Interviewer: The target is a DUF3224 domain-containing protein from Alteromonas: MKKIVGEFDVELNPVEPTFMADDDNTVNRMTISKTYKGELSASGKGEMLSVVTPVQGSAGYVAMEIIKGSVEGKTGAFVVQHSGIMGPSGEALNIPIIPNSGSGELSGIVGSMQIKVNNGKHYYELEYGLQEPD

The starting binder is a nanobody: QVQLVESGGGLVQAGGSLRLSCAASGFTVSDSDPAWYRQAPGKEREWVAAIHRFFGVTRYADSVKGRFTISRDNAKNTVYLQMNSLKPEDTAVYYCNVLHLDENGKYHEYWGQGTQVTVSA

Computed backbone of the complex, before any changes:
Amino acid sequence: MKKIVGEFDVELNPVEPTFMADDDNTVNRMTISKTYKGELSASGKGEMLSVVTPVQGSAGYVAMEIIKGSVEGKTGAFVVQHSGIMGPSGEALNIPIIPNSGSGELSGIVGSMQIKVNNGKHYYELEYGLQEPD
Amino acid sequence: QVQLVESGGGLVQAGGSLRLSCAASGFTVSDSDPAWYRQAPGKEREWVAAIHRFFGVTRYADSVKGRFTISRDNAKNTVYLQMNSLKPEDTAVYYCNVLHLDENGKYHEYWGQGTQVTVSA
Repeated sequence: MKKIVGEFDVELNPVEPTFMADDDNTVNRMTISKTYKGELSASGKGEMLSVVTPVQGSAGYVAMEIIKGSVEGKTGAFVVQHSGIMGPSGEALNIPIIPNSGSGELSGIVGSMQIKVNNGKHYYELEYGLQEPD
Repeated sequence: QVQLVESGGGLVQAGGSLRLSCAASGFTVSDSDPAWYRQAPGKEREWVAAIHRFFGVTRYADSVKGRFTISRDNAKNTVYLQMNSLKPEDTAVYYCNVLHLDENGKYHEYWGQGTQVTVSA
């Protein structure tokens, strides 16, 4: 398993959700558009569904994101799944690569991503390997 | 040292507008969950508006929806409350509040000193 780090830009654009809560929870649906820079040089596109609760800082989300470009010079695409819970007691984000979602030179890619925001800048850490099908 | 400094309060006639500012130092607003509260004389402090740090989603109390807008400028490390169509019942001391998650995963709650908003009939 190899580990690469870098920055990304992200744009989240709201779209109308197909349902709403009957209480003070707020349902949000957003498109994801990312540009990954560095050894992961790629675009990301996806959608997320989230709920922001009436408790400040408390929320959860799920997302699907297709990443297309290059990983350390190997060209292809793969898919990550996001799940995240945030609140006053901390954050828990999980962003695994969906097995068998790799294509091109990224066929057989496995691993996971971490993301962090610091001073308004977005950073990724991708831990990955390439598995032979045989 | 952490500070929140509010400004922009004052006297305004009903129907007017004010913009409150909350300048933060000692931590980064972009990594935090900001909010505005207010307290009128003889009443309990009430929540007014908030931004979620991760999604940028804004939420508002029913009494201010459509009239007030919370925003932030990460480059200036500042939170704003734009108040339009002001009513006498909006008269209160307005407080900036921030929940900041440090790198050890611990939340810190910070309050400003408050700024008076008075809306005359």

Where do they meet?

Designer: Numbering each chain sequentially, the binder's CDR2 covers target strands bearing M48, V52, A59, Y61 and M86. CDR1 and CDR3 reach the target's loops around Q56, P88 and N119. All structures and binding outcomes here are computed, and would need experiments to confirm them.

Interviewer: Would F54W with L101F make the binder better?

Designer: Probably not; predicted binding is worse. Binder F54 lies against target Y61, M86 and L93, and binder L101 against target E91. The bulkier replacements may not fit, but the variant cannot be placed reliably. The start remains the working design.

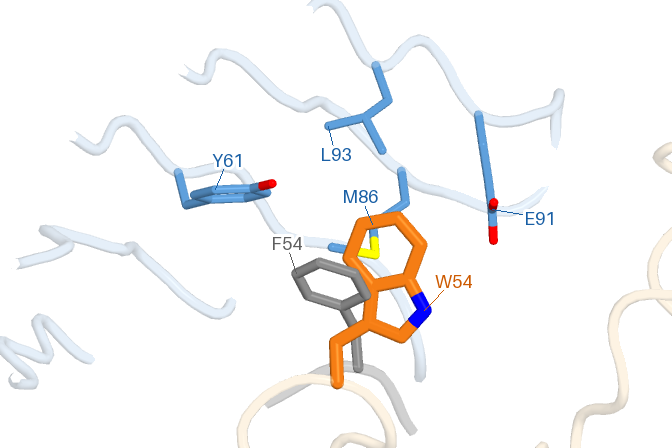
F54W near target Y61, M86 and L93, with the old side chain gray, the new one orange and target residues blue. The close-ups each come from a single predicted structure, whose polar contacts are dashed; the text follows the consensus of the predictions, so the two can differ.

Interviewer: Does V57N with E103W favour or disfavour binding?

Designer: It strongly favours predicted binding, and becomes the working design. In CDR2, N57 keeps valine's contact with target V52 and hydrogen-bonds to target N28. In CDR3, E103 has no steady partner, whereas W103 spreads across target K116, V117, N118 and Y123. The polar match and the broad ring could both contribute.

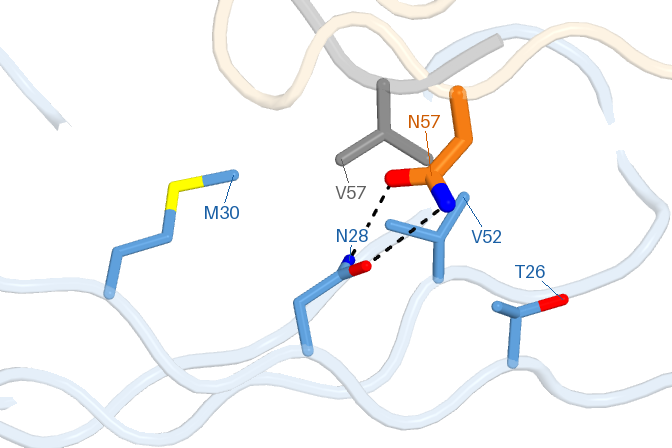
V57N beside target T26, N28, M30 and V52.

Interviewer: Would F55W bind less well than the working design?

Designer: Yes, far less well, by prediction. In CDR2, W55 keeps phenylalanine's largely hydrophobic contacts, reaches target N28 and hydrogen-bonds to target S50. However, binder D31 loses target V117, and binder Y107 its bond to target G57. The larger ring may shift the other loops.

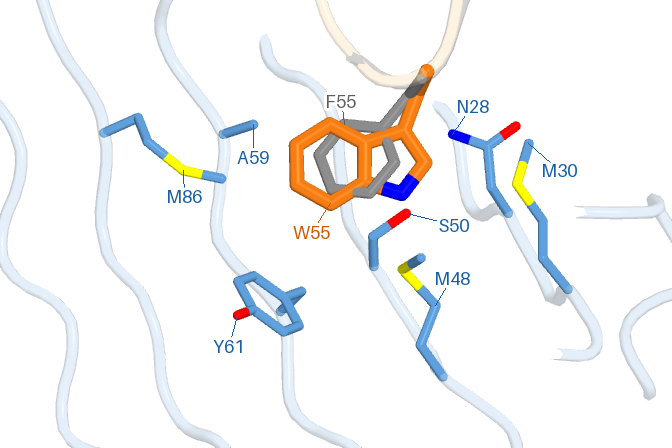
F55W among target M48, S50, Y61 and M86.

Interviewer: Characterise the outcome of R59D with L101I.

Designer: Predicted binding is severely impaired, with no dependable arrangement. R59 in CDR2 normally hydrogen-bonds to target T26 and the D24 backbone. Aspartate would lack that reach and bring negative charge near an acidic residue, though L101I, beside target E91, may also matter.

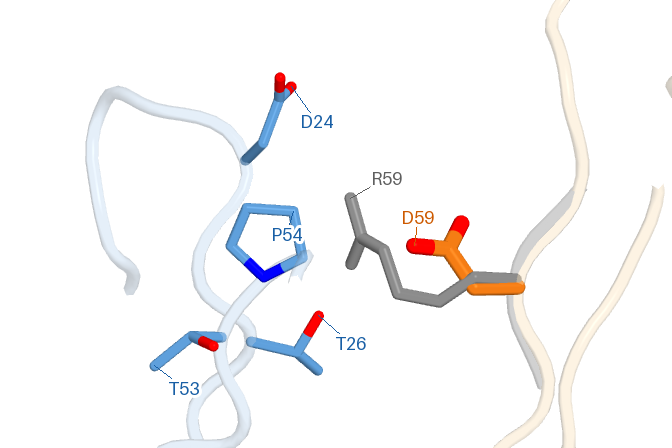
R59D laid onto the earlier design's pose, near target D24, T26 and P54.

Interviewer: Would P34Y with H52S improve the binder?

Designer: Probably not; it looks far worse in the model, which finds no clear placement. Serine would give up the H52 ring that rests on target V52, G57 and A59. Binder P34 only grazes target Q56, but may shape CDR1.

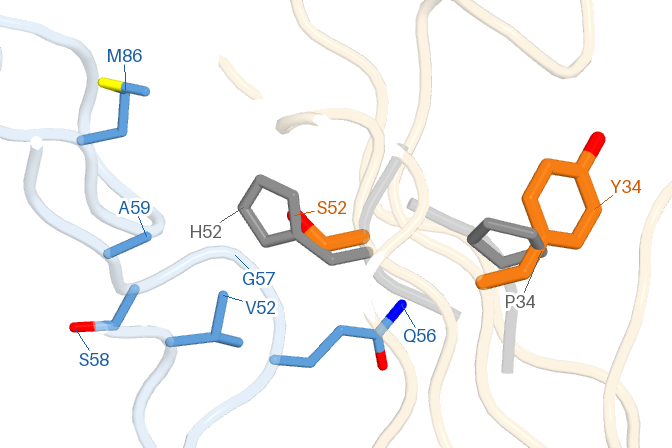
H52S and P34Y near target V52, Q56, G57 and A59.

Interviewer: Comment on whether D33Y with R59S favours binding.

Designer: It heavily disfavours predicted binding, leaving the geometry uncertain. Binder D33 sits against target G57, where tyrosine may be too large, and serine is probably too short to replace arginine's bonds to target D24 and T26.

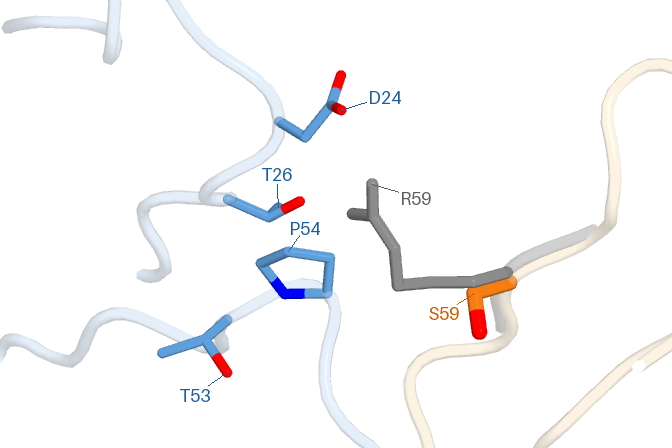
R59S laid onto the earlier design's pose, beside target D24, T26 and P54.

Interviewer: Would the T28P design bind less well?

Designer: Yes, it is expected to. Either residue at this CDR1 position touches target N119, so the local contacts don't explain it. Farther away, binder Y107 loses its hydrogen bond to target G57.

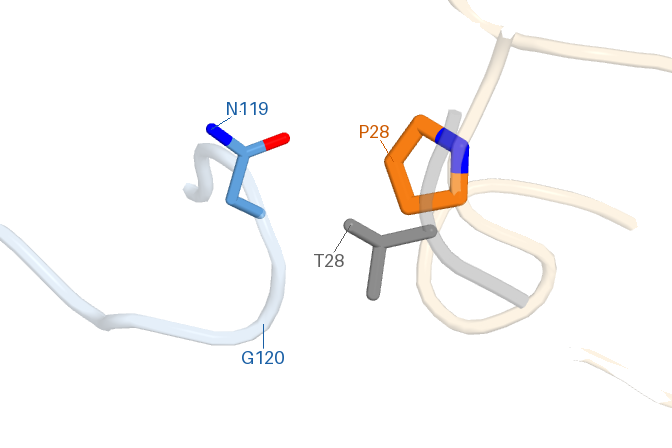
T28P beside target N119 and G120.

Interviewer: How would you characterise Y107T?

Designer: Predicted binding improves, and the mutation is kept. In CDR3, threonine trades tyrosine's bond to the target's G57 backbone for bonds to its P88 and S89 backbone. Binder Y37 also gains a bond to target Q56, and binder L99 meets target P88. The smaller side chain may let the loops settle closer.

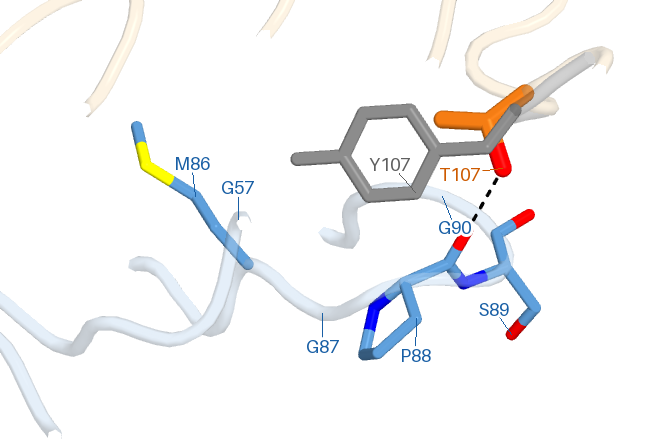
Y107T near target G57, P88 and S89.

Interviewer: Would D33N, F55W and G105R together make it better?

Designer: Probably not; predicted binding looks unchanged, so none is kept. Binder N33 preserves aspartate's contacts, W55 bonds to target S50, and R105 in CDR3 adds a salt bridge to target E91. Losses may offset those gains: binder H52 gives up its bond to target G57, and binder F54 its contact with target M86.

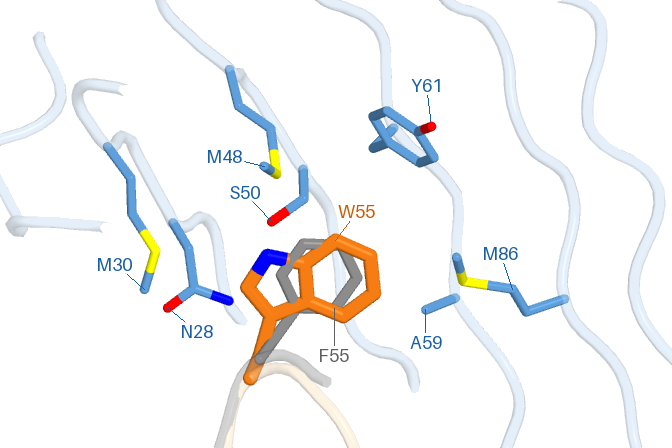
F55W against target N28, M30, S50 and Y61.

Interviewer: Do F54I, F55W and T107K favour or disfavour binding?

Designer: They favour it in the prediction, and all enter the working design. Binder I54 only brushes target L12 and M86, where phenylalanine makes fuller contact, while binder W55 again bonds to target S50. The long K107 runs along target P88 through E91 and bonds to the target backbone at G57 and G87, whose carbonyls plausibly suit its amine.

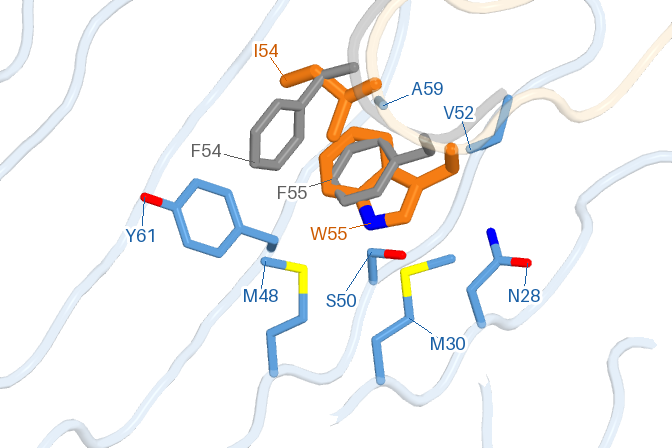
F55W and F54I near target M48, S50, V52 and Y61.

Interviewer: Would the reversal W55F bind less well?

Designer: No, it is predicted to bind about as well, and W55 stays. Phenylalanine loses target N28 and the bond to target S50 but covers the same hydrophobic patch. This suggests the previous gain comes from F54I, T107K or both, and that tryptophan's earlier penalty depends on the rest of the binder.

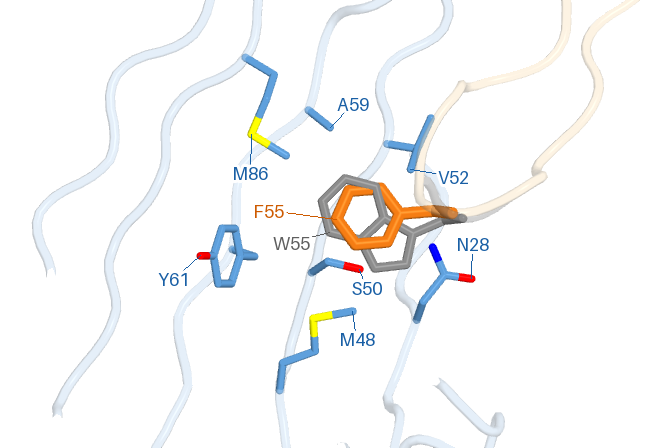
W55F among target N28, S50, Y61 and M86.

Interviewer: Characterise A35I with W103Y.

Designer: Modelled binding is greatly impaired, and no trustworthy complex emerges. Binder A35 abuts target Q56, which isoleucine may crowd. Tyrosine may also cover target K116, N118 and Y123 less fully than tryptophan.

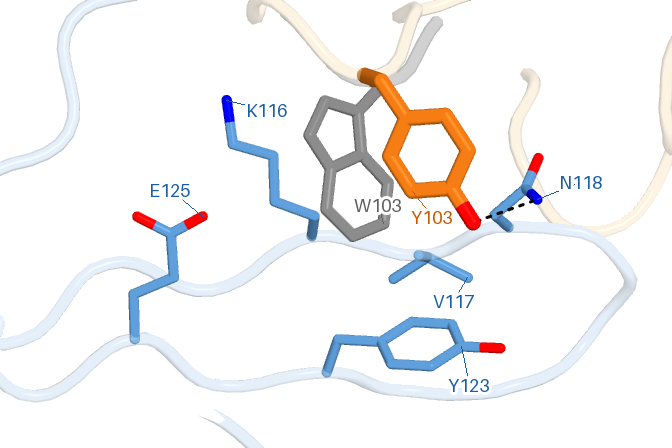
W103Y beside target K116, N118 and Y123.

Interviewer: Would S30L, N57S and W103L make a better binder?

Designer: Probably not; the prediction is far worse. L30 gains packing against target G120, but binder S57 loses asparagine's bond to target N28, and binder L103 retains only target N118. Shrinking those two side chains probably costs more than L30 adds.

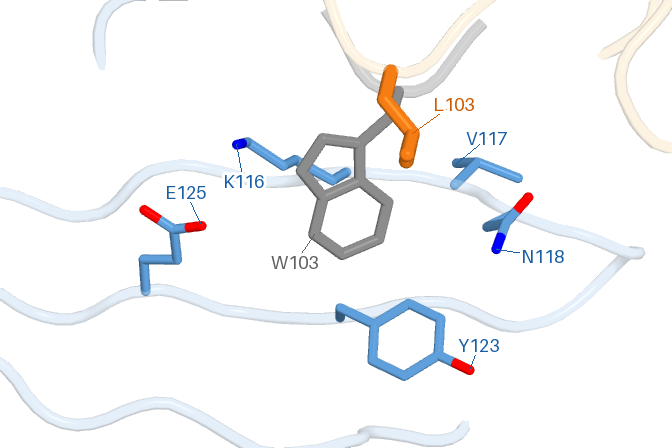
W103L near target K116, N118 and Y123.

Interviewer: Comment on the binding effect of D33R, I54P and R59K.

Designer: They strongly disfavour predicted binding, and the binder's position is unresolved. Lysine keeps the charge but probably cannot reproduce arginine's bonds, now to target D24, T26, V52 and T53. Alternatively, binder R33 may crowd target G57, or the new proline may distort CDR2.

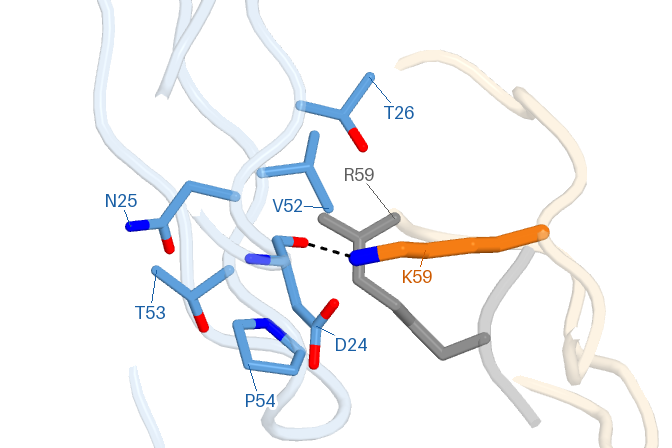
R59K beside target D24, T26, V52 and T53.

Interviewer: Would a design with P34R, N97S and L99V bind less well?

Designer: Yes, much less well in the model, with no convincing fit. In CDR3, N97 hydrogen-bonds to target Q56, and L99 rests against target Q56 and P88. Shortening both may leave that glutamine poorly enclosed, while P34R could disturb CDR1 nearby.

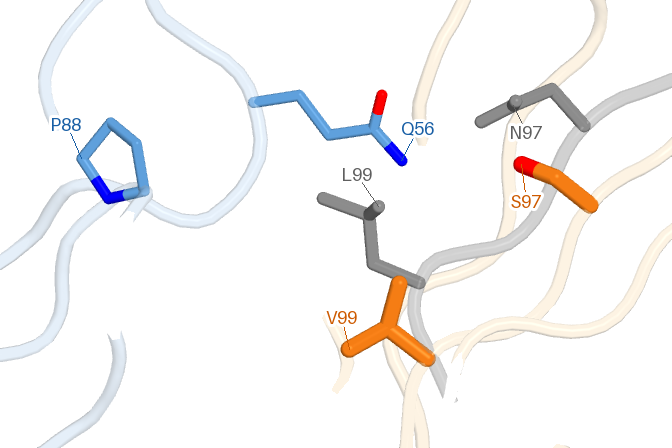
L99V and N97S near target Q56 and P88.

Interviewer: What is the outcome of D33N, P34I and R59D?

Designer: Sharply impaired predicted binding, with no reliable structure to inspect. D33N preserves its contacts in an earlier design, so suspicion falls more on losing the proline near target Q56 or the arginine's bonds around target T26.

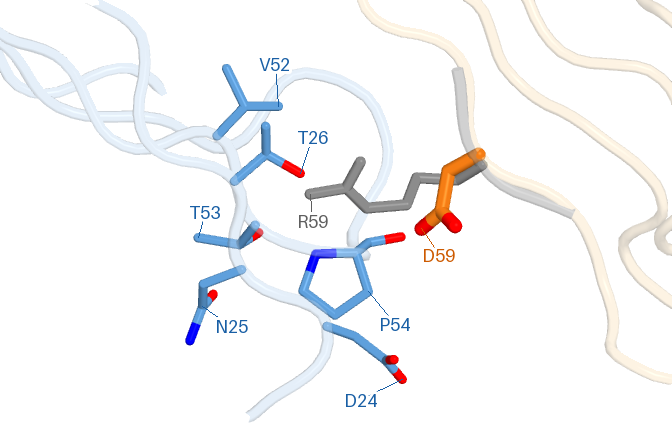
R59D laid onto the earlier design's pose, near target D24, T26, V52 and T53.

Interviewer: Would D33H with N97Q make the binder better?

Designer: Probably not; computed binding is far worse. Both positions still bond to target Q56, yet binder A35 and A50 lose touch with it, and binder L99 leaves target P88. The larger side chains may prop the interface apart.

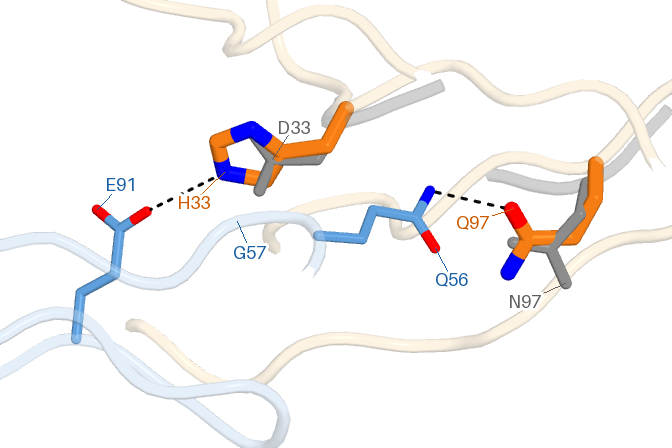
D33H and N97Q near target Q56, G57 and E91.

Interviewer: Which design is best overall?

Designer: The one carrying F54I, F55W, V57N, E103W and Y107K, predicted to bind far better than the start, with a confidently modelled interface: QVQLVESGGGLVQAGGSLRLSCAASGFTVSDSDPAWYRQAPGKEREWVAAIHRIWGNTRYADSVKGRFTISRDNAKNTVYLQMNSLKPEDTAVYYCNVLHLDWNGKKHEYWGQGTQVTVSA

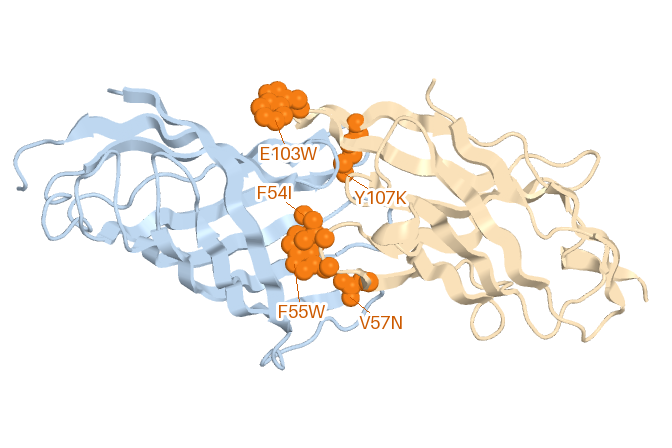
The final complex, with the target pale blue, the binder pale orange and side chains that differ from the start as orange spheres.

Interviewer: What does this target want from a binder?

Designer: The predictions favour an aromatic at binder position 55 over target M48, Y61 and M86, with phenylalanine serving as well as tryptophan in the final design. They favour, as a pair, asparagine at 57 bonding to target N28 and tryptophan at 103 covering target K116, N118 and Y123. Position 107 suits a hydrogen-bond donor, threonine or lysine, that reaches the target backbone around P88.

They also favour keeping binder R59 for its hydrogen bonds, H52 for its packing, and the snug surround that binder D33, A35, Y37, A50, N97 and L99 give target Q56. They argue against resizing those residues, replacing binder P34, or shrinking positions 57 and 103, although these warnings come from combined mutations. An extra hydrogen bond or salt bridge need not improve predicted binding when contacts elsewhere are lost.